# Nanobody recognition of a Campylobacter pinnipediorum beta-lactamase

Target, beta-lactamase from Campylobacter pinnipediorum: MKFFYFLFFILLSLFANDDELLKEAQNAYKNYDCAKAEKLYKQLANKNNPDAIFTYAWLLEKGECVKRDYAEARKYYELGIKSDDVNVQKLSNYRLGLLLIANRGGDEDESNRVLSLWGTAERLGYFQASLAIGMLYLRGNIVEQNDKLAREYFNRACDNDIKEACTIISNLKIK

Starting nanobody, numbered sequentially along its chain: EVQLVESGGGVVQPGGSLRLSCVASRILSGFTPMAWYRQTPGNQRDWLATIYPFFFPVYADSVKGRFTVSRDNAKNTVYLQMNSLRPEDTALYYCRDEDEGYWGQGTLVTVSS

A model of the two together, with the target as the first chain:
């Protein structure tokens, strides 16, 4: 093989290793090898691997295998909402909204952003976000209270297999 | 993968109390809604209560005022305090991670004289 083809093959092998590193990170996490899991997920997240971006943010939010850090989790979820991977995008929109509503990892005044993030997650097919939006309108401390909107969002969640939303509608007398 | 393990079930007389615990095998996010369900033979699982990180707990009418859900994030544990138990509360009780959809194995509660 000519020298240039050999170098080109080496470069291709370096790119192919990201899928192998992701499997290795997943196995390390499964087997409680936290030092290895943290190292590999962080490395892959910083290389823009979509699954690693989401997973590393989620580990930072939980404080599992990594020290809990809501500000750092927020940074990686912010990358995830820009991902081309639809699953990473929708889940990152949902999780980021949870951090913001709890006033974790950022500025306090982001209530309007929560609705936008969860609206995006719902539009991408994450109907747990429909339930969460319904709760915001039912409670009324983040947004103006609105029983009609709460019911509409709970109905959308219920109609999309979020069975808890169906039960909430039936047990709560929402106008 | 998360495993949820319920405990604290047993036999109790009508009017008695039990406290159920649900411990996760992995650390749960403090922002994960956690729920309790119960199941009698031949029936679907019935939702009982959900504890939310940003909202007051929500209860089914059948248990409102008698059951209290609570959470200890430091112990990675969710509780169900069950008071004024009735024979119809006899069931297998499950906790559930409402974000990821993981179920526990269940703990049996029997309310009988």
């Amino acid at each position: 093989m000519k020298f240039f083809y050999f170098l080109f093959f080496i470069l291709l092998s370096l790119f192919a290793n990201d899928d192998e590193l992701l499997k290795e990170a997943q196995n390390a996490y499964k087997n409680y090898d936290c030092a290895k899991a943290e190292k590999l997920y962080k490395q892959l997240a910083n290389k823009n691997n979509p699954d690693a971006i989401f997973t590393y943010a989620w580990l930072l939010e939980k404080g599992e295998c990594v020290k809990r850090d809501y500000a750092e989790a927020r940074k990686y979820y912010e990358l995830g909402i820009k991902s081309d991977d639809v699953n990473v995008q929708k889940l990152s929109n949902y999780r980021l909204g949870l951090l913001l509503i709890a006033n974790r990892g950022g500025d306090e005044d982001e209530s309007n952003r929560v609705l936008s993030l969860w609206g995006t997650a719902e539009r991408l097919g994450y109907f747990q976000a429909s339930l969460a939006i319904g709760m915001l309108y039912l409670r009324g401390n983040i947004v103006e209270q609105n029983d009609k909107l709460a019911r509409e969002y709970f109905n959308r969640a219920c109609d999309n297999d979020i069975k808890e939303a169906c039960t909430i509608i039936s047990n709560l007398k929402i106008k | 993968e998360v495993q949820l393990v319920e405990s604290g079930g047993g036999v109790v007389q009508p009017g008695g109390s039990l406290r159920l615990s649900c411990v996760a095998s992995r650390i749960l996010s403090g922002f994960t809604p956690m729920a309790w369900y119960r199941q009698t033979p031949g029936n679907q699982r019935d939702w009982l209560a959900t504890i939310y990180p940003f909202f007051f707990p929500v209860y089914a009418d059948s248990v409102k005022g008698r059951f209290t859900v609570s959470r200890d994030n430091a112990k990675n544990t969710v509780y169900l305090q069950m008071n004024s138990l009735r024979p119809e509360d006899t069931a297998l009780y499950y906790c559930r991670d409402e974000d990821e959809g993981y179920w526990g194995q269940g703990t049996l509660v029997t309310v009988s004289s």

All structures and binding outcomes described here are computed rather than measured.

## S29T/Y52K

Binder S29, in CDR1, hydrogen-bonds to target E61 and R95, while Y52, in CDR2, rests against target M135. S29T/Y52K is expected to reduce affinity sharply. No reliable pose emerges, possibly because lysine substitutes poorly for a ring against methionine.

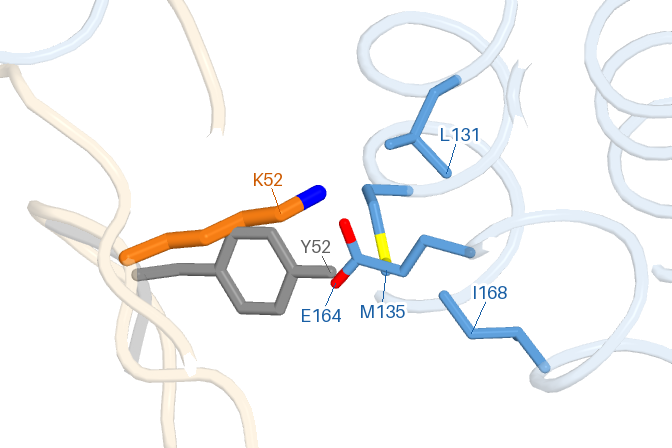
Y52K overlaid on the earlier pose, with the old side chain gray, the new one orange and target L131, M135, E164 and I168 blue. Throughout, dashed lines are the polar contacts of just the one model drawn; the discussion ignores those that don't recur across predictions.

## F55H/E98R

Binder F55 touches target M135, L138 and R139; E98, in CDR3, bonds through its backbone to target Q128 and lies near the like-charged E164. A large reduction in affinity is expected for F55H/E98R. The mutant has no dependable pose, and lost hydrophobic packing may outweigh any relief of repulsion.

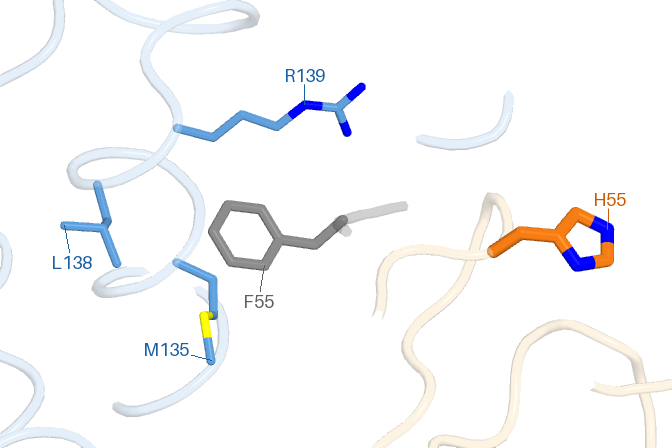
F55H overlaid on the earlier pose, beside target M135, L138 and R139.

## G30D/D99E

Binder G30 has no steady partner, whereas D99 bonds to target Y94 and R95. G30D/D99E is expected to enhance affinity and becomes the running best. D30 forms a salt bridge with target R68 and a hydrogen bond with Y70, while binder E99 keeps the R95 bridge. The added charge pair probably helps, though neither change is tested alone.

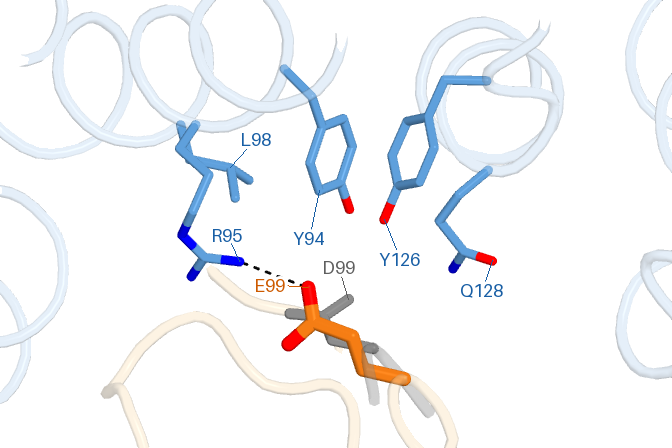
D99E beside target Y94, R95 and Q128.

## F54T/F56L

In CDR2, F54 meets target I101 and A102, and F56 meets target L138 and R139. F54T/F56L is expected to reduce affinity. T54 retains both packing partners, and a backbone hydrogen bond to target R139 passes from binder position 54 to 56. The smaller side chains may bury less surface.

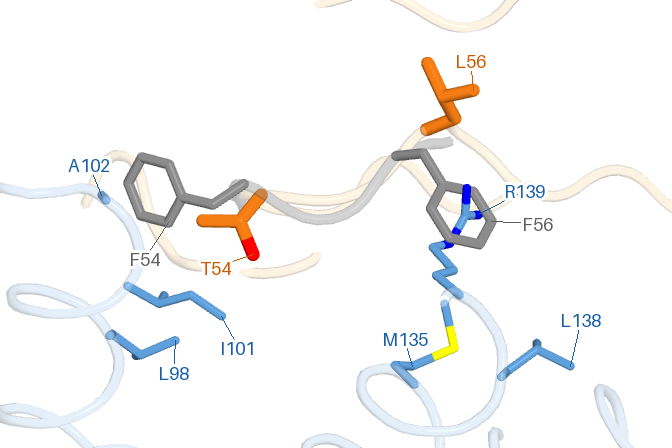
F54T/F56L near target I101, A102, L138 and R139.

## Y52E/F55Q

Binder Y52 now contacts target M135 and hydrogen-bonds to E164, while F55 lacks a consistent partner. Y52E/F55Q is expected to reduce affinity greatly. No convincing pose remains, perhaps because two rings are lost and a negative charge approaches target E164.

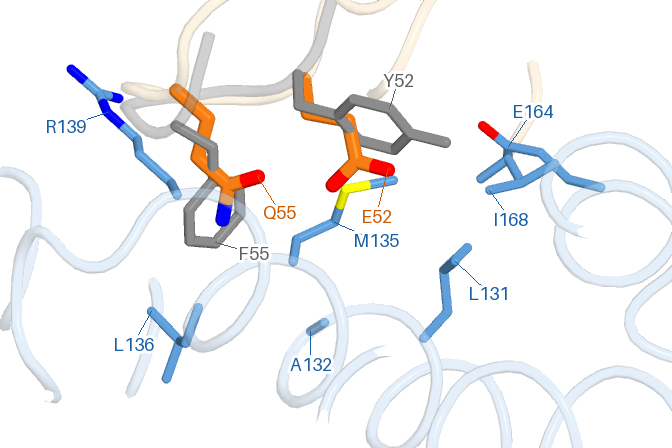
Y52E/F55Q overlaid on the earlier pose, near target M135, R139 and E164.

## S29A/F31V

Binder S29 bonds to target E61 and R95, and F31 nestles among target E61, Y70, L98, L99 and A102. Reduced affinity is expected for S29A/F31V. Alanine gives up the hydrogen bonds, and valine reaches only L98. Either loss could explain the result.

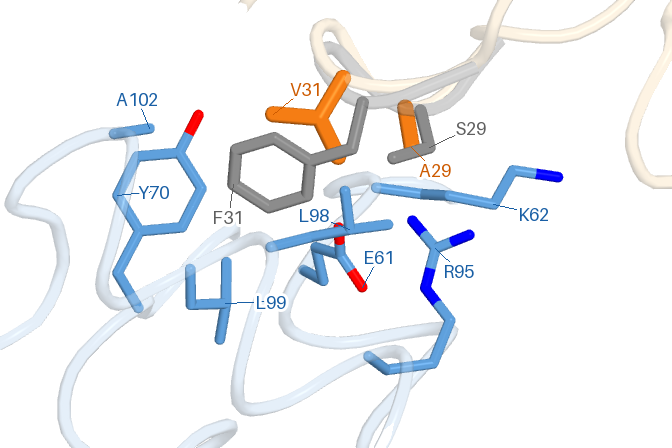
S29A/F31V among target E61, Y70, R95 and L98.

## P33W/F56D

Binder P33, in CDR1, makes no lasting contact, while F56 lies against target L138 and R139. P33W/F56D is expected to enhance affinity, and both changes are carried forward. W33 reaches target L131 and A132, whereas D56 only grazes R139. The new nonpolar contact plausibly outweighs the packing surrendered.

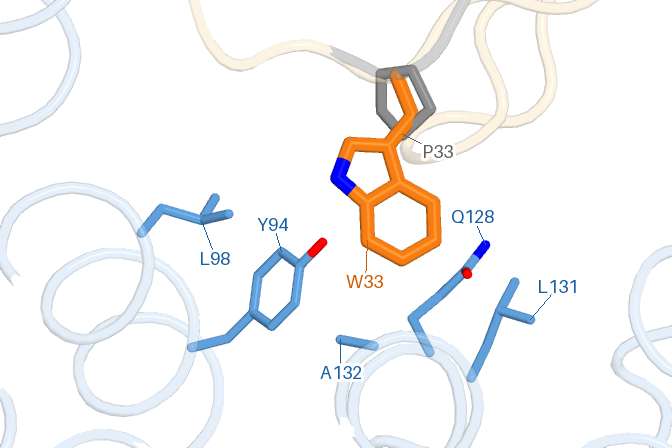
P33W beside target Q128, L131 and A132.

## F55W/V58Y

Binder F55 now sits among target M135, L136, R139 and N141, and V58 touches target M135 and L172. F55W/V58Y is expected to enhance affinity, making this mutant the running best. W55 keeps those four neighbours, adds target I101 and W118, and hydrogen-bonds to N141. Binder Y58 settles against target L138 and I168. The larger rings seem to fill this helical surface better, although their contributions cannot be separated.

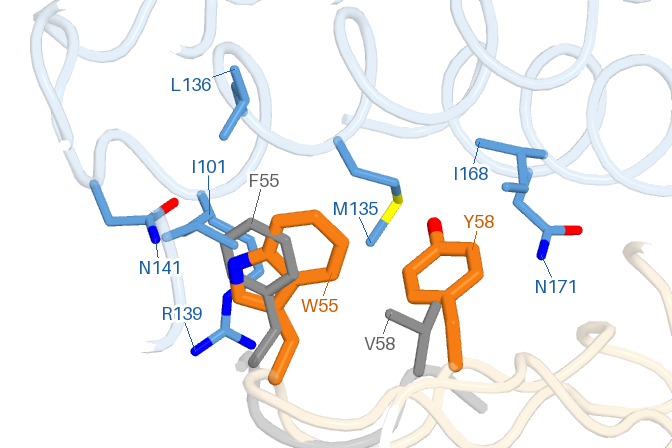
F55W/V58Y among target I101, M135, N141 and I168.

## L28I/T32S

Binder L28 and T32 only brush target K62 and R95, respectively. L28I/T32S is expected to leave affinity essentially unchanged and is not kept. I28 has no stable contact and S32 remains marginal, suggesting that these conservative changes are peripheral.

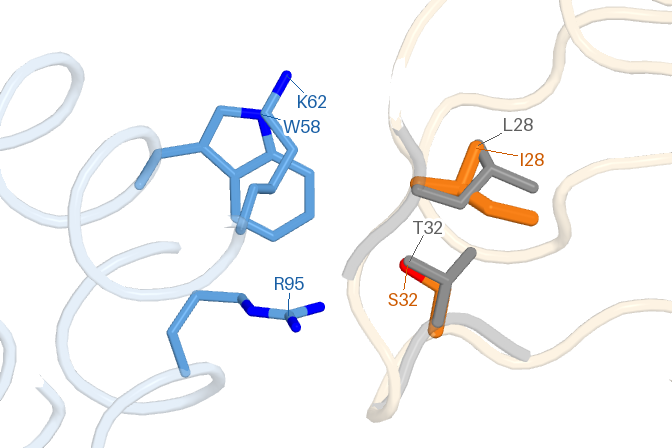
L28I/T32S near target W58, K62 and R95.

## D56N/Y58F

Binder D56 skims target R139, while Y58 covers target L138 and I168. D56N/Y58F is expected to reduce affinity. N56 gains a backbone bond to R139, but F58 trades target L138 for L172, and binder W55 loses target W118. The altered packing may cost more than the bond returns.

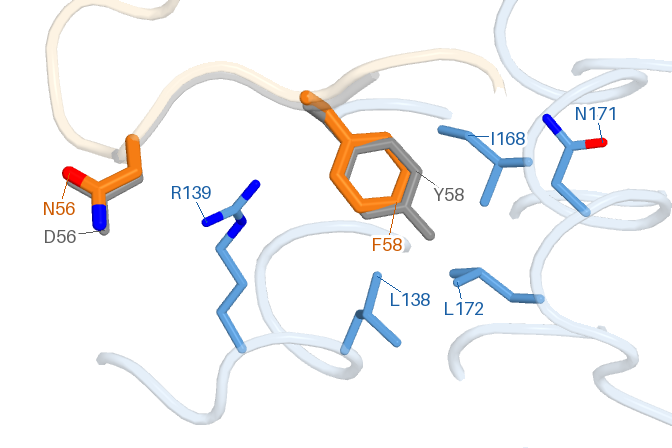
D56N/Y58F near target L138, R139, I168 and L172.

## F31Y/F54W

Binder F31 and F54 both contact target L98 and A102, with F31 also reaching R104. Enlarging them through F31Y/F54W is expected to reduce affinity. Y31 hydrogen-bonds to target R104 but leaves L98, W54 gains no partners, and binder W55 loses target W118. The extra bulk may disturb an already close fit.

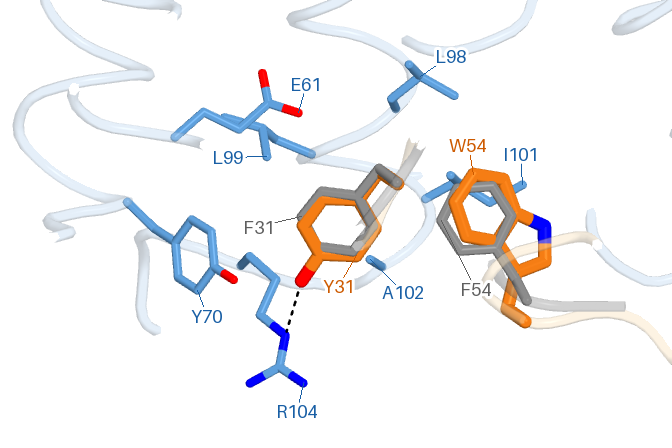
F31Y/F54W around target L98, I101, A102 and R104.

## S29N/W55Y

Binder S29 hydrogen-bonds to target E61, and W55 occupies the site lined by target I101, W118, M135 and N141. Affinity is expected to be much reduced by S29N/W55Y. Without a trustworthy pose, contacts cannot explain the loss, though tyrosine may fill the tryptophan's site poorly.

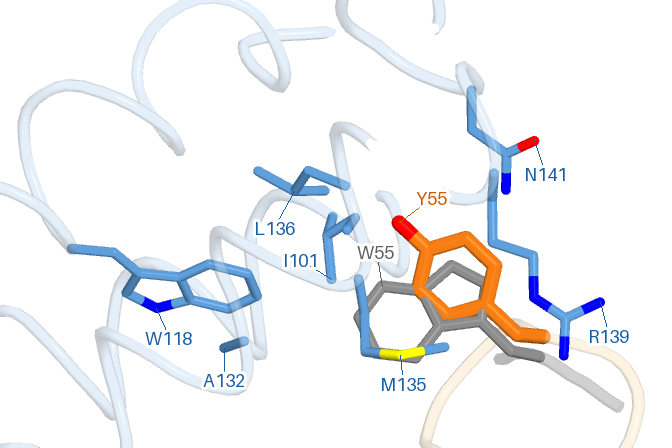
W55Y among target I101, W118, M135 and N141.

## Y52D/F54H

Binder Y52 engages target M135 and E164, while F54 covers target L98, I101 and A102. Y52D/F54H is expected to reduce affinity severely. D52 forms a salt bridge with target R139, but H54 loses L98 and the pose shifts, breaking the hydrogen bonds from binder R26 and I27 to the target's Y29 backbone and K62. One new charge pair apparently cannot offset these losses.

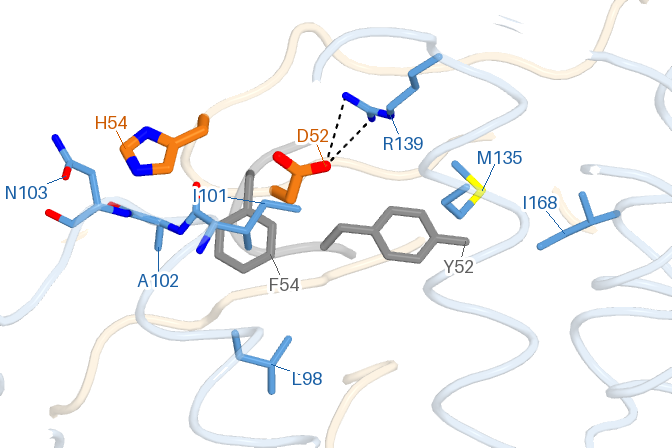
Y52D/F54H near target L98, I101, M135 and R139.

## S29F/T50I

Binder S29 and T50 hydrogen-bond to target E61 and E164, respectively. For S29F/T50I, a steep reduction in affinity is expected. No clear pose is found; both changes replace a hydroxyl beside a carboxylate with nonpolar bulk, a likely mismatch.

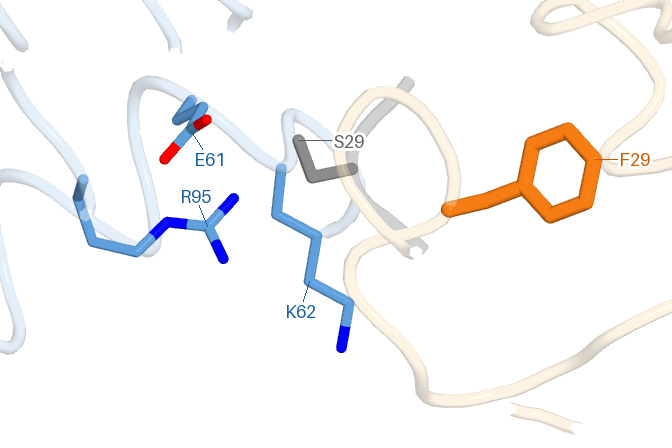
S29F beside target E61, K62 and R95.

## S29Y/E99W

Binder S29 bonds to target E61, while E99 hydrogen-bonds to target Y94 and pairs with R95. S29Y/E99W is expected to reduce affinity drastically. The nanobody's placement becomes uncertain, plausibly through crowding and loss of the salt bridge.

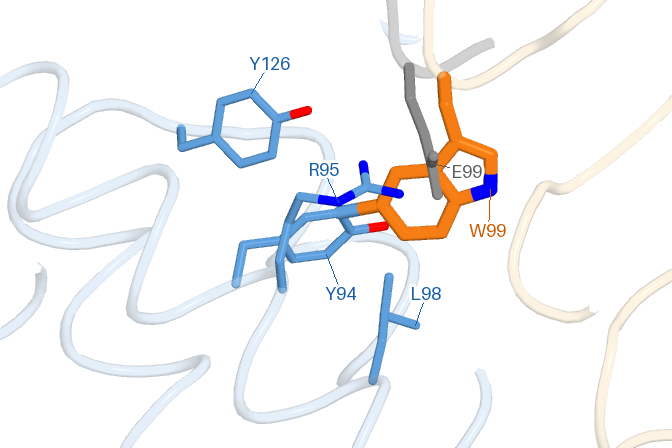
E99W beside target Y94, R95, L98 and Y126.

## Y52V/W55Y

Binder Y52 and W55 share target M135 and hydrogen-bond to target E164 and N141, respectively. Y52V/W55Y is expected to reduce affinity greatly. There is no reliable pose to inspect, but shrinking both side chains could leave the methionine poorly covered.

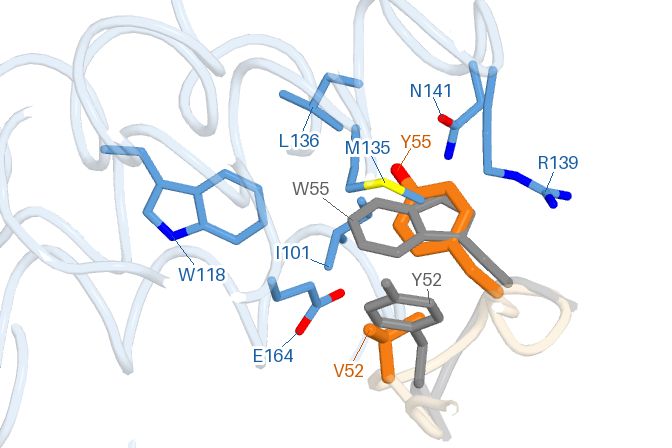
Y52V/W55Y overlaid on the earlier pose, near target W118, M135, N141 and E164.

## I27A/E98R

Binder I27 touches target K62 and E64, bonding to K62 through its backbone, while E98 lies near target E164. I27A/E98R is expected to reduce affinity. R98 makes a salt bridge with E164, but A27 loses K62, and binder Y58 loses target L138. These losses may outweigh the improved charge match.

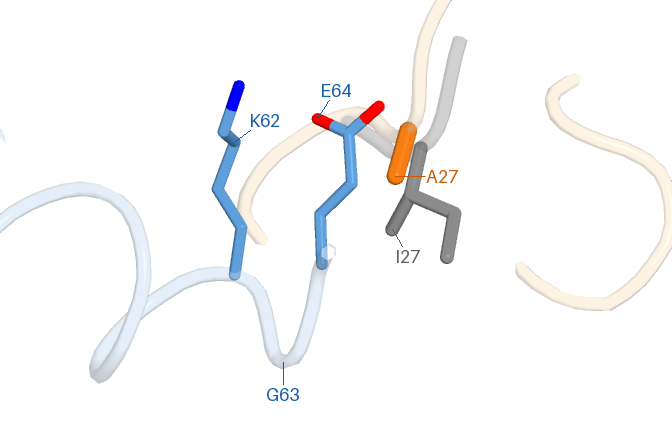
I27A beside target K62, G63 and E64.

## W33P/W55F

Binder W33 rests on target L131 and A132, and W55 reaches target I101, W118 and N141, among others. Restoring the starting residues with W33P/W55F is expected to reduce affinity sharply. P33 merely grazes target Q128, while F55 loses I101, W118 and the hydrogen bond to N141. This suggests that the tryptophans matter, without showing which matters more.

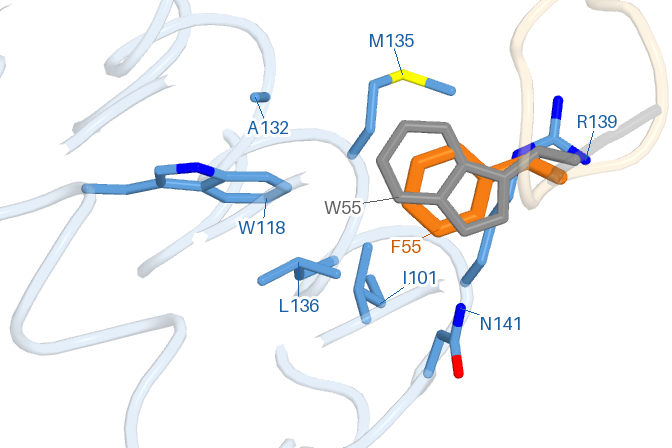
W55F among target I101, W118, M135 and N141.

## G30D/P33W/F55W/F56D/V58Y/D99E

The best design overall carries these six changes: EVQLVESGGGVVQPGGSLRLSCVASRILSDFTWMAWYRQTPGNQRDWLATIYPFWDPYYADSVKGRFTVSRDNAKNTVYLQMNSLRPEDTALYYCRDEEEGYWGQGTLVTVSS

Its interface is confidently predicted, and its affinity is expected to be greatly enhanced over the start.

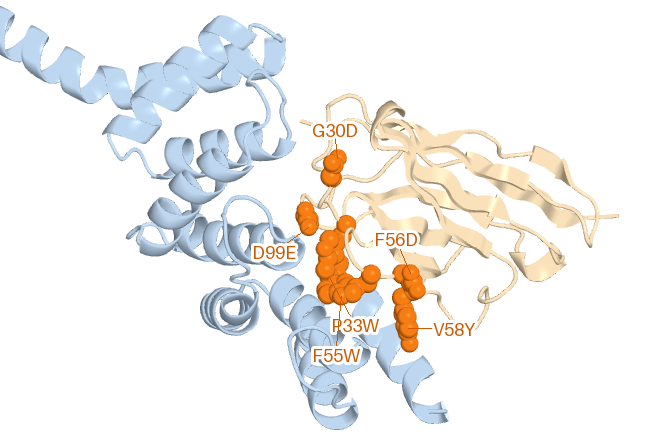
The final complex, with the target pale blue, the binder pale orange and side chains that differ from the start as orange spheres.

## What the predictions favor

The predictions favor aromatic packing against the target's helices: binder F31 and F54 around target L98 and A102, W33 on target L131 and A132, Y52 and W55 around target M135, and Y58 on target L138 and I168.

They also favor matched polar partners. Acidic binder residues at 30 and 99 meet target R68 and R95, while small hydroxyl-bearing residues at 29 and 50 meet target E61 and E164. Binder R26 and I27 hold the region around target E64.

The modelled results argue against bulk at binder position 29, removing the ring at 52, resizing 31 or 54, and shrinking the tryptophans at 33 and 55. Because changes come in pairs, these preferences are inferences, but mutants that gain a polar bond while giving up established packing repeatedly fare worse.